A binder for this site has to solve two chemical problems at once. Much of the surface is greasy or offers exposed backbone, while the helix beside it carries charged and polar side chains that need partners if they are to give up their water. The target is an eRF1 domain-containing protein from the TACK group of archaea, possibly just one domain of it, and the binder is a nanobody. All structures and outcomes here come from computation, with no experiment behind them.

Target: MGAVKKLVLADTMLRETSDEKRLQIEALMKEVERKGGRIIVVSTGHEAGAKLLALGGVAALLRFAQR

Starting nanobody: QVQLVESGGGLVQAGGSLRLSCAVSGRTSSILAIGWFRQAPGKEREFVAGINWDTGSTYVADSAKGRFTISRDNAKNSVYLQMDSLKPEDTALYYCAAEDLLSALESGGDGGYAYWGQGTQVTVSS

Modelled complex:
């Protein structure tokens, strides 16, 4: 469970989602940081961030998932 | 908690068009994205197209770029895959799938889609 090493978010997810979804994302960010993970916010003005947004806007890198 | 039901598959001649529908129901408030995937016999399941549930931003895989379009009708909680210029190699069982906030974390960025429909068959004859 403290498995998330990095949480990557498209910046649009923090501004252009419903208040409910934004609160859920903010709570998630807090929990990831509490367990020692990092939050990476990427701009959707760049190709990689725009692709991330289209695929859901949130991705996690796990500490020990090798499979 | 989230149910996905595909429809719209069928038999079509090469060069033709089909529109697939994905009806999304249940607990949709935490959904991040809906994706369309396909699996032909003997092949691995592959991503076709995805759409951000909130923003409507879309991404289409290279194999389908320019031919397939994904869209969402927010009023009906439905997602569509419009498939034009179909080729025999598009023949596959097509699934819609949902990624929610929790499943994105559990998968580590690979296969973050936790909810899957039963699939709808698309067959493209030459």
């Amino acid at each position: 469970m403290g498995a998330v090493k990095k949480l990557v978010l498209a910046d649009t997810m923090l501004r252009e989602t419903s208040d409910e979804k934004r609160l859920q994302i903010e709570a998630l960010m807090k929990e990831v940081e509490r367990k020692g993970g990092r939050i990476i916010v990427v701009s959707t003005g760049h190709e990689a961030g725009a692709k991330l947004l289209a695929l859901g806007g949130v991705a996690a890198l796990l500490r020990f998932a090798q499979r | 908690q989230v149910q996905l039901v595909e429809s719209g598959g069928g038999l079509v001649q090469a060069g033709g068009s089909l529109r697939l529908s994905c009806a999304v129901s249940g607990r949709t408030s935490s959904i991040l994205a809906i994706g369309w995937f396909r699996q032909a016999p003997g092949k691995e399941r592959e991503f076709v197209a995805g759409i951000n549930w909130d923003t409507g931003s879309t991404y289409v895989a290279d194999s389908a770029k320019g031919r397939f379009t994904i869209s969402r009708d927010n009023a009906k909680n439905s997602v569509y895959l419009q498939m034009d210029s179909l080729k025999p190699e598009d023949t596959a069982l097509y699934y819609c799938a949902a990624e929610d906030l929790l499943s994105a974390l559990e998968s580590g960025g690979d296969g973050g889609y936790a909810y899957w429909g039963q699939g709808t068959q698309v067959t493209v004859s030459s």

Residues are numbered sequentially along each chain, without an antibody numbering scheme. At the start, the binder's CDR1 loop meets the target's K21, G56 and V58. CDR2 lies along target residues K51 to L55 and forms a salt bridge to K21, while CDR3 covers the target's Q24, I25, L28 and V58. Each mutant is compared with the working design, meaning the best one so far.

## Mutant 1: A104V and S107P

The A104V/S107P mutant, altered in CDR3, looks like an improvement in predicted binding. The old alanine and serine only graze the target. Valine now rests against the target's strand residues V58 and A59, proline covers its L62, and binder L105 picks up target V32. More nonpolar contact plausibly suits this greasy patch, though the credit cannot be divided. Both substitutions enter the working design.

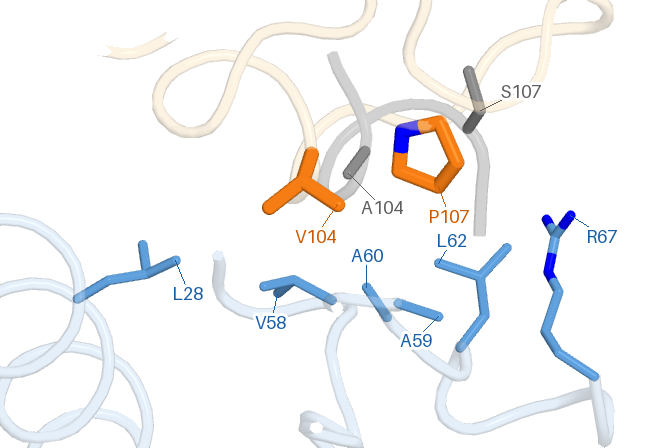
A104V and S107P near target V58, A59, A60 and L62, with old side chains gray, new ones orange and target residues blue. Only one of the repeated predictions is pictured each time, with dashes for its possible hydrogen bonds; the text follows the consensus of the predictions, so the two can differ.

## Mutant 2: S30D and P107N

The predicted outcome for S30D in CDR1 with P107N in CDR3 is a loss against the working design. Aspartate gains a hydrogen bond to target Q24, but polar asparagine only skims target L62. Binder L101 also releases target Q24 and I25, and L105 releases V4. The lost packing may outweigh the new bond.

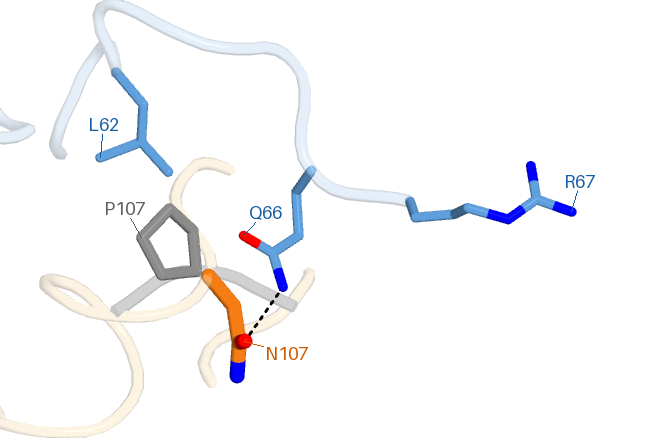
P107N beside target L62, Q66 and R67.

## Mutant 3: S29Q and S57M

S29Q in CDR1 and S57M in CDR2 together weaken modelled binding. Binder S29 hydrogen-bonds to target E20, whereas the longer glutamine merely brushes it. Methionine reaches the same target residues as the serine it replaces, L53 and A54. The pair seems to surrender a polar contact for little in return.

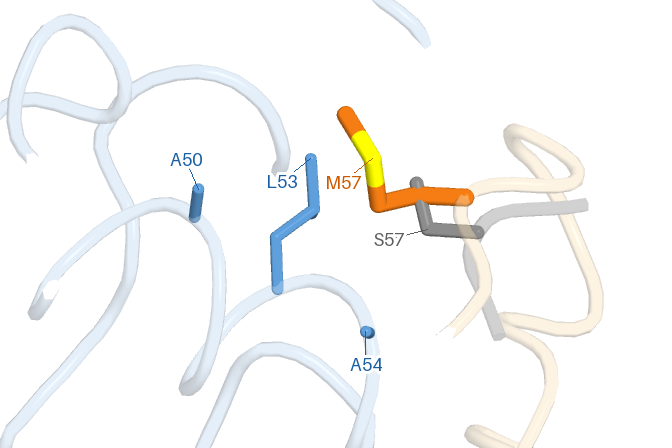
S57M beside target A50, L53 and A54.

## Mutant 4: D54S

If the binder undergoes D54S in CDR2, the complex is expected to form far less readily. The aspartate lies against target T17 and K21 and makes a salt bridge with that lysine. With short, neutral serine, the model finds no convincing placement for the binder. Since nothing else changes, the charge pair probably anchors the interface.

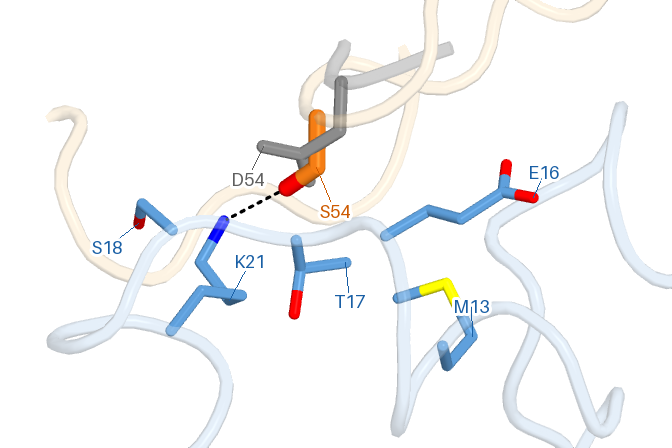
D54S near target E16, T17 and K21.

## Mutant 5: A33L and N52D

Frankly, A33L in CDR1 with N52D in CDR2 looks like a large step backward in the prediction. Binder A33 sits just off target L55 and G56, and N52 hydrogen-bonds to the backbone of target L53. The mutant has no reliable docking arrangement. Leucine may crowd the site, or aspartate may fail because it lacks asparagine's hydrogen-bond donor; this pair cannot tell us which.

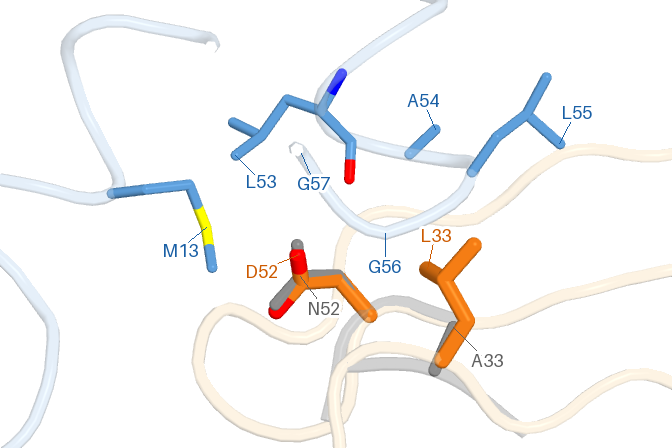
N52D and A33L laid onto the earlier design's pose, near target L53, A54, L55 and G56.

## Mutant 6: L32F and L105R

For L32F in CDR1 and L105R in CDR3, the computed outcome is a loss. Phenylalanine leaves the target's G56 and V58 for its M13, K21 and I25. Arginine keeps none of the leucine's contacts with target M1, V4, L28 and V32, as one might expect of a charge facing hydrocarbon. Binder L101 loses packing too, so the damage may be shared.

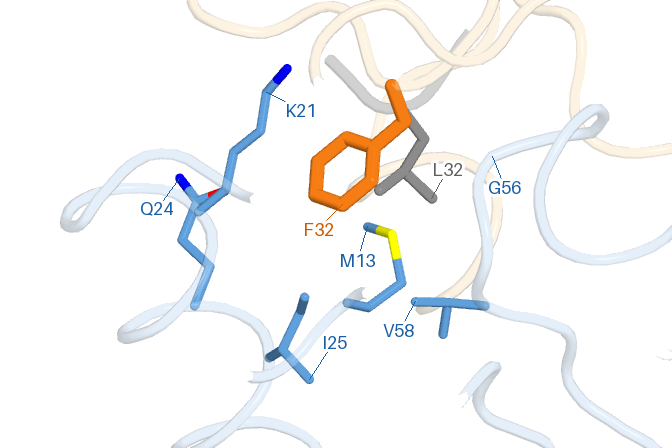
L32F among target M13, K21, I25, G56 and V58.

## Mutant 7: E99K

E99K in CDR3 strengthens predicted binding. Glutamate hovers near target L55, G56 and V58, while lysine hydrogen-bonds to the backbone of L55. A backbone carbonyl needs a donor, which lysine supplies and glutamate cannot. That likely explains the gain, which comes even though binder L101 lets go of target I25, L28 and V58. K99 joins the working design.

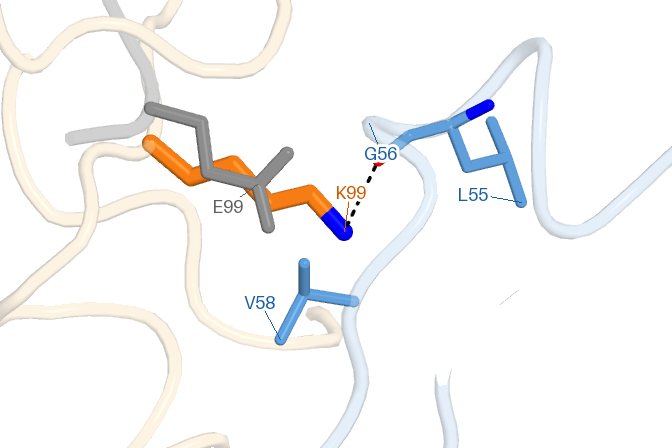
E99K beside target L55, G56 and V58.

## Mutant 8: V104M and P107L

With V104M and P107L in CDR3, the complex is predicted to form less readily. Methionine keeps valine's contact with target V58 and adds A59, but leucine holds no lasting contact where proline covers target L62. Being nonpolar is apparently not enough at binder position 107, although the methionine could also contribute to the loss.

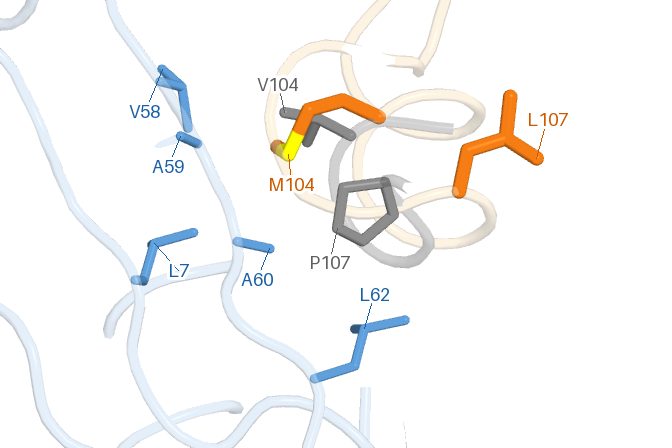
V104M and P107L near target V58, A59, A60 and L62.

## Mutant 9: P107V

The P107V mutant also looks like a step backward in the model. Valine only grazes target L62. New contacts appear elsewhere, including hydrogen bonds from binder K99 and G109 to the backbone of target V58 and A60, yet they do not compensate. This single substitution isolates proline's value, which may come from its ring holding CDR3 in shape against L62.

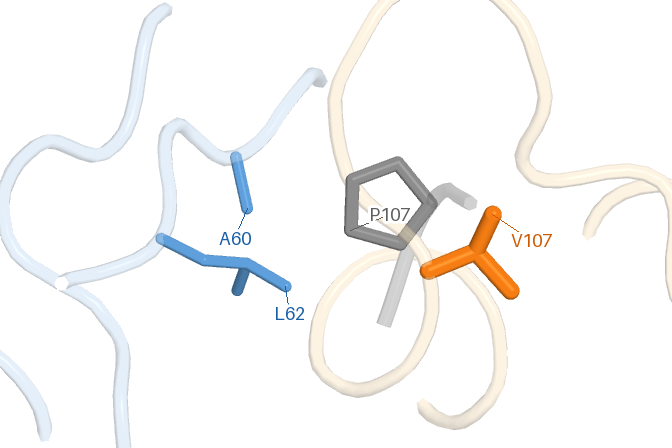
P107V beside target A60 and L62.

## Mutant 10: G50W

The predicted result of G50W in CDR2 is a large loss. Glycine lies just short of target A54. Tryptophan reaches target T12, M13, L53 and G56 and hydrogen-bonds to the G56 backbone, but the whole binder shifts. Binder L32 trades target G56 and V58 for M13, and framework F47 trades L55 for L53. The ring seems to fit only by displacing a better arrangement.

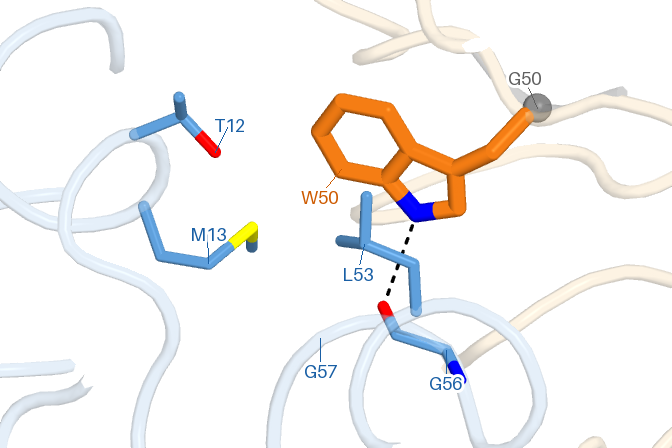
G50W near target T12, M13, L53 and G56, with the old binder laid onto the new pose.

## Mutant 11: T55S and P107S

T55S in CDR2 with P107S in CDR3 weakens computed binding. Serine 55 settles against target E16, which threonine only skims, but serine 107 gives up proline's hold on target L62. Other contacts reshuffle: binder L101 regains target I25 and L28, while L105 loses V4. The result fits the earlier proline replacements, without clearing T55S of blame.

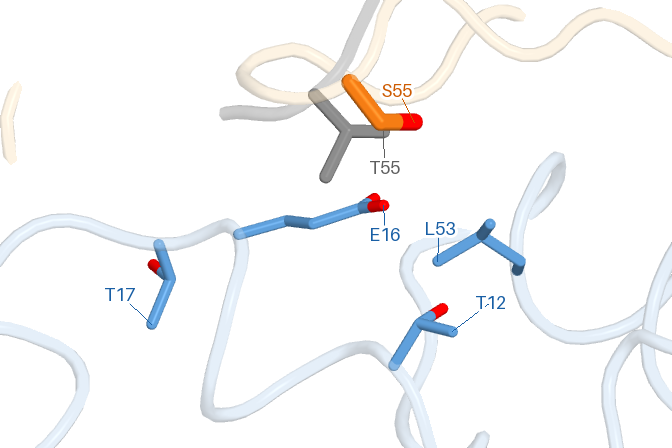
T55S near target T12, E16, T17 and L53.

## Mutant 12: L101M and D110N

If CDR3 takes L101M and D110N, the complex is expected to form more readily. Leucine rests only on target Q24, whereas flexible methionine stretches along the helix over K21, Q24, I25 and L28. Binder S29 and S30 also gain hydrogen bonds to target E20 and Q24. Neither residue at binder position 110 holds a contact, so methionine is the likelier cause, though removing a charge could matter. Both substitutions are carried forward.

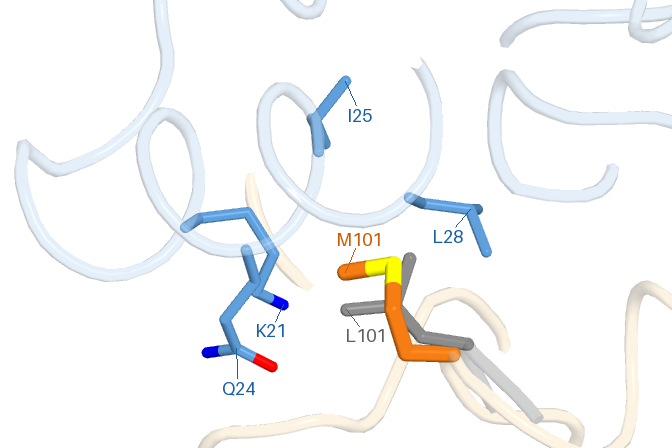
L101M against target K21, Q24, I25 and L28.

## Mutant 13: I31R and Y113F

I31R in CDR1 with Y113F in CDR3 looks like a setback for predicted binding. Binder position 31 hydrogen-bonds to target K21 through its backbone, so arginine adds no contact and brings a positive charge near a lysine. Phenylalanine sits more closely on target L55 than tyrosine does. However, binder S29 and S30 lose their bonds to target Q24, which may account for the decline.

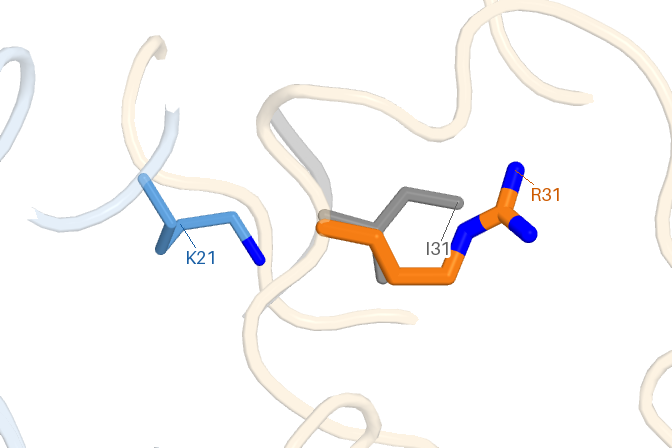
I31R beside target K21.

## Mutant 14: T55S and M101L

Against the working design, T55S in CDR2 with M101L in CDR3 is a large predicted loss. Serine, like threonine, hardly engages target E16. Leucine keeps target Q24 and I25 but misses K21 and L28. Binder S29 and S30 let go of target Q24, and N52 loses its packing against L53. Reduced coverage of the helix is a plausible cause, but T55S may share in it.

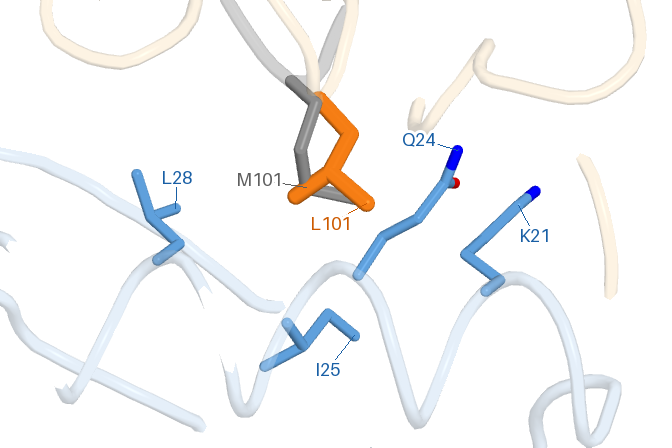
M101L against target K21, Q24, I25 and L28.

## Mutant 15: S30Q and M101W

S30Q in CDR1 and M101W in CDR3 greatly weaken modelled binding. Glutamine preserves serine's hydrogen bond to target Q24. Tryptophan also bonds to Q24 and covers target I25, L28 and V58, but leaves K21. Binder S29 loses its bonds to target E20 and Q24, and L32 loses V58. The added bulk may disturb CDR1, although the contacts do not fully explain so large a drop.

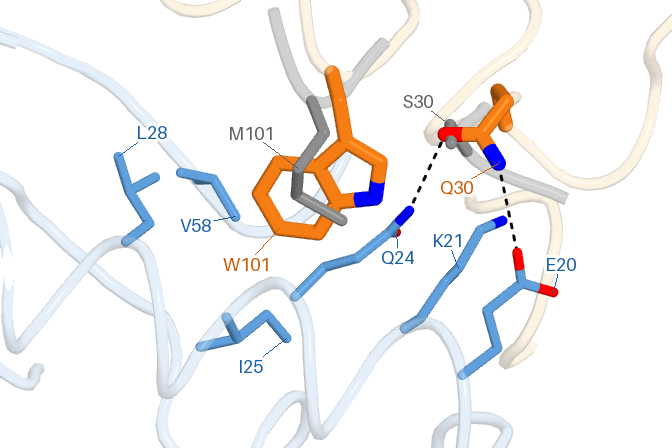
M101W and S30Q near target E20, K21, Q24, I25, L28 and V58.

## Mutant 16: S29W and M101L

Given S29W in CDR1 and M101L in CDR3, the complex is predicted to form less readily. Tryptophan leans on target E20 and Q24 without the hydrogen bonds that serine makes, and leucine again misses target K21 and L28. Binder S30 loses target Q24, and P107 loses L62. Either substitution could be responsible.

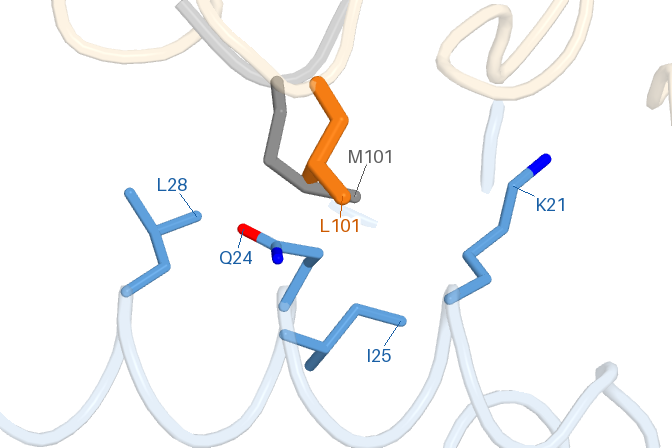
M101L beside target K21, Q24, I25 and L28.

## Mutant 17: D54W and L105W

Honestly, D54W in CDR2 with L105W in CDR3 looks like a large step backward in predicted binding. One substitution removes the salt bridge to target K21, and the other puts a broad ring where leucine fits against target V4 and L28. The model cannot settle on a bound arrangement. Judging from D54S, losing the aspartate could be enough, so L105W cannot be assessed separately.

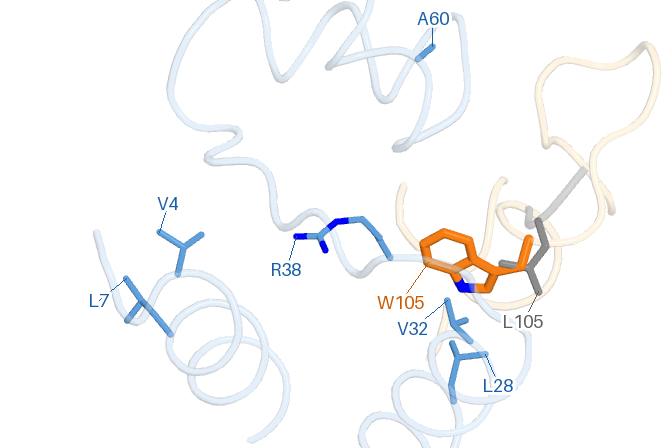
L105W near target V4, L7, L28 and V32.

## What this target wants from a binder

The best design overall is mutant 12, which carries E99K, L101M, A104V, S107P and D110N. It is predicted to bind far better than the starting nanobody, and its modelled interface is moderately confident.

Final nanobody: QVQLVESGGGLVQAGGSLRLSCAVSGRTSSILAIGWFRQAPGKEREFVAGINWDTGSTYVADSAKGRFTISRDNAKNSVYLQMDSLKPEDTALYYCAAKDMLSVLEPGGNGGYAYWGQGTQVTVSS

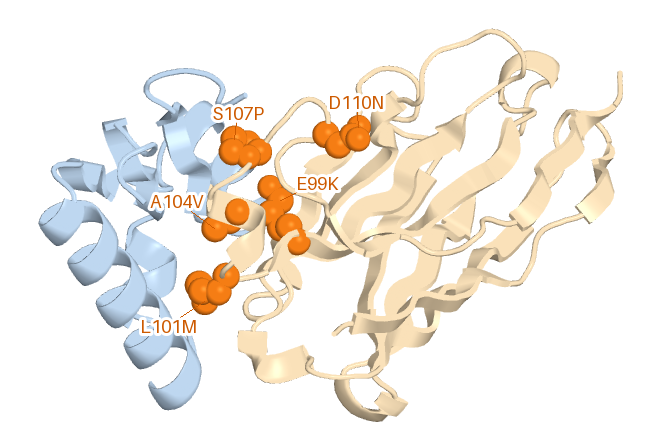
The whole final complex, with the target pale blue, the binder pale orange and side chains that differ from the start as orange spheres.

The predictions favor polar partners matched to specific target groups. The clearest are aspartate at binder position 54, paired with target K21, and lysine at 99, donating to the backbone of target L55. Evidence from paired substitutions also supports asparagine at 52 for the backbone of target L53, and small serines at 29 and 30 for target E20 and Q24.

On the nonpolar surface, they favor moderate size and good fit. Binder M101 spans the target helix from K21 to L28, L32 and V104 cover target V58, and L105 meets target V4 and L28. Proline at 107, against target L62, does better than every alternative tried.

They disfavor removing the salt bridge or filling the space at binder G50 with a large ring. Mutants with aromatic residues at 29, 32, 101 or 105, or arginine at 31 or 105, also fare worse, though each carries a second substitution. Throughout, a new contact is a poor guide on its own, so check what the rest of the interface gives up to make it.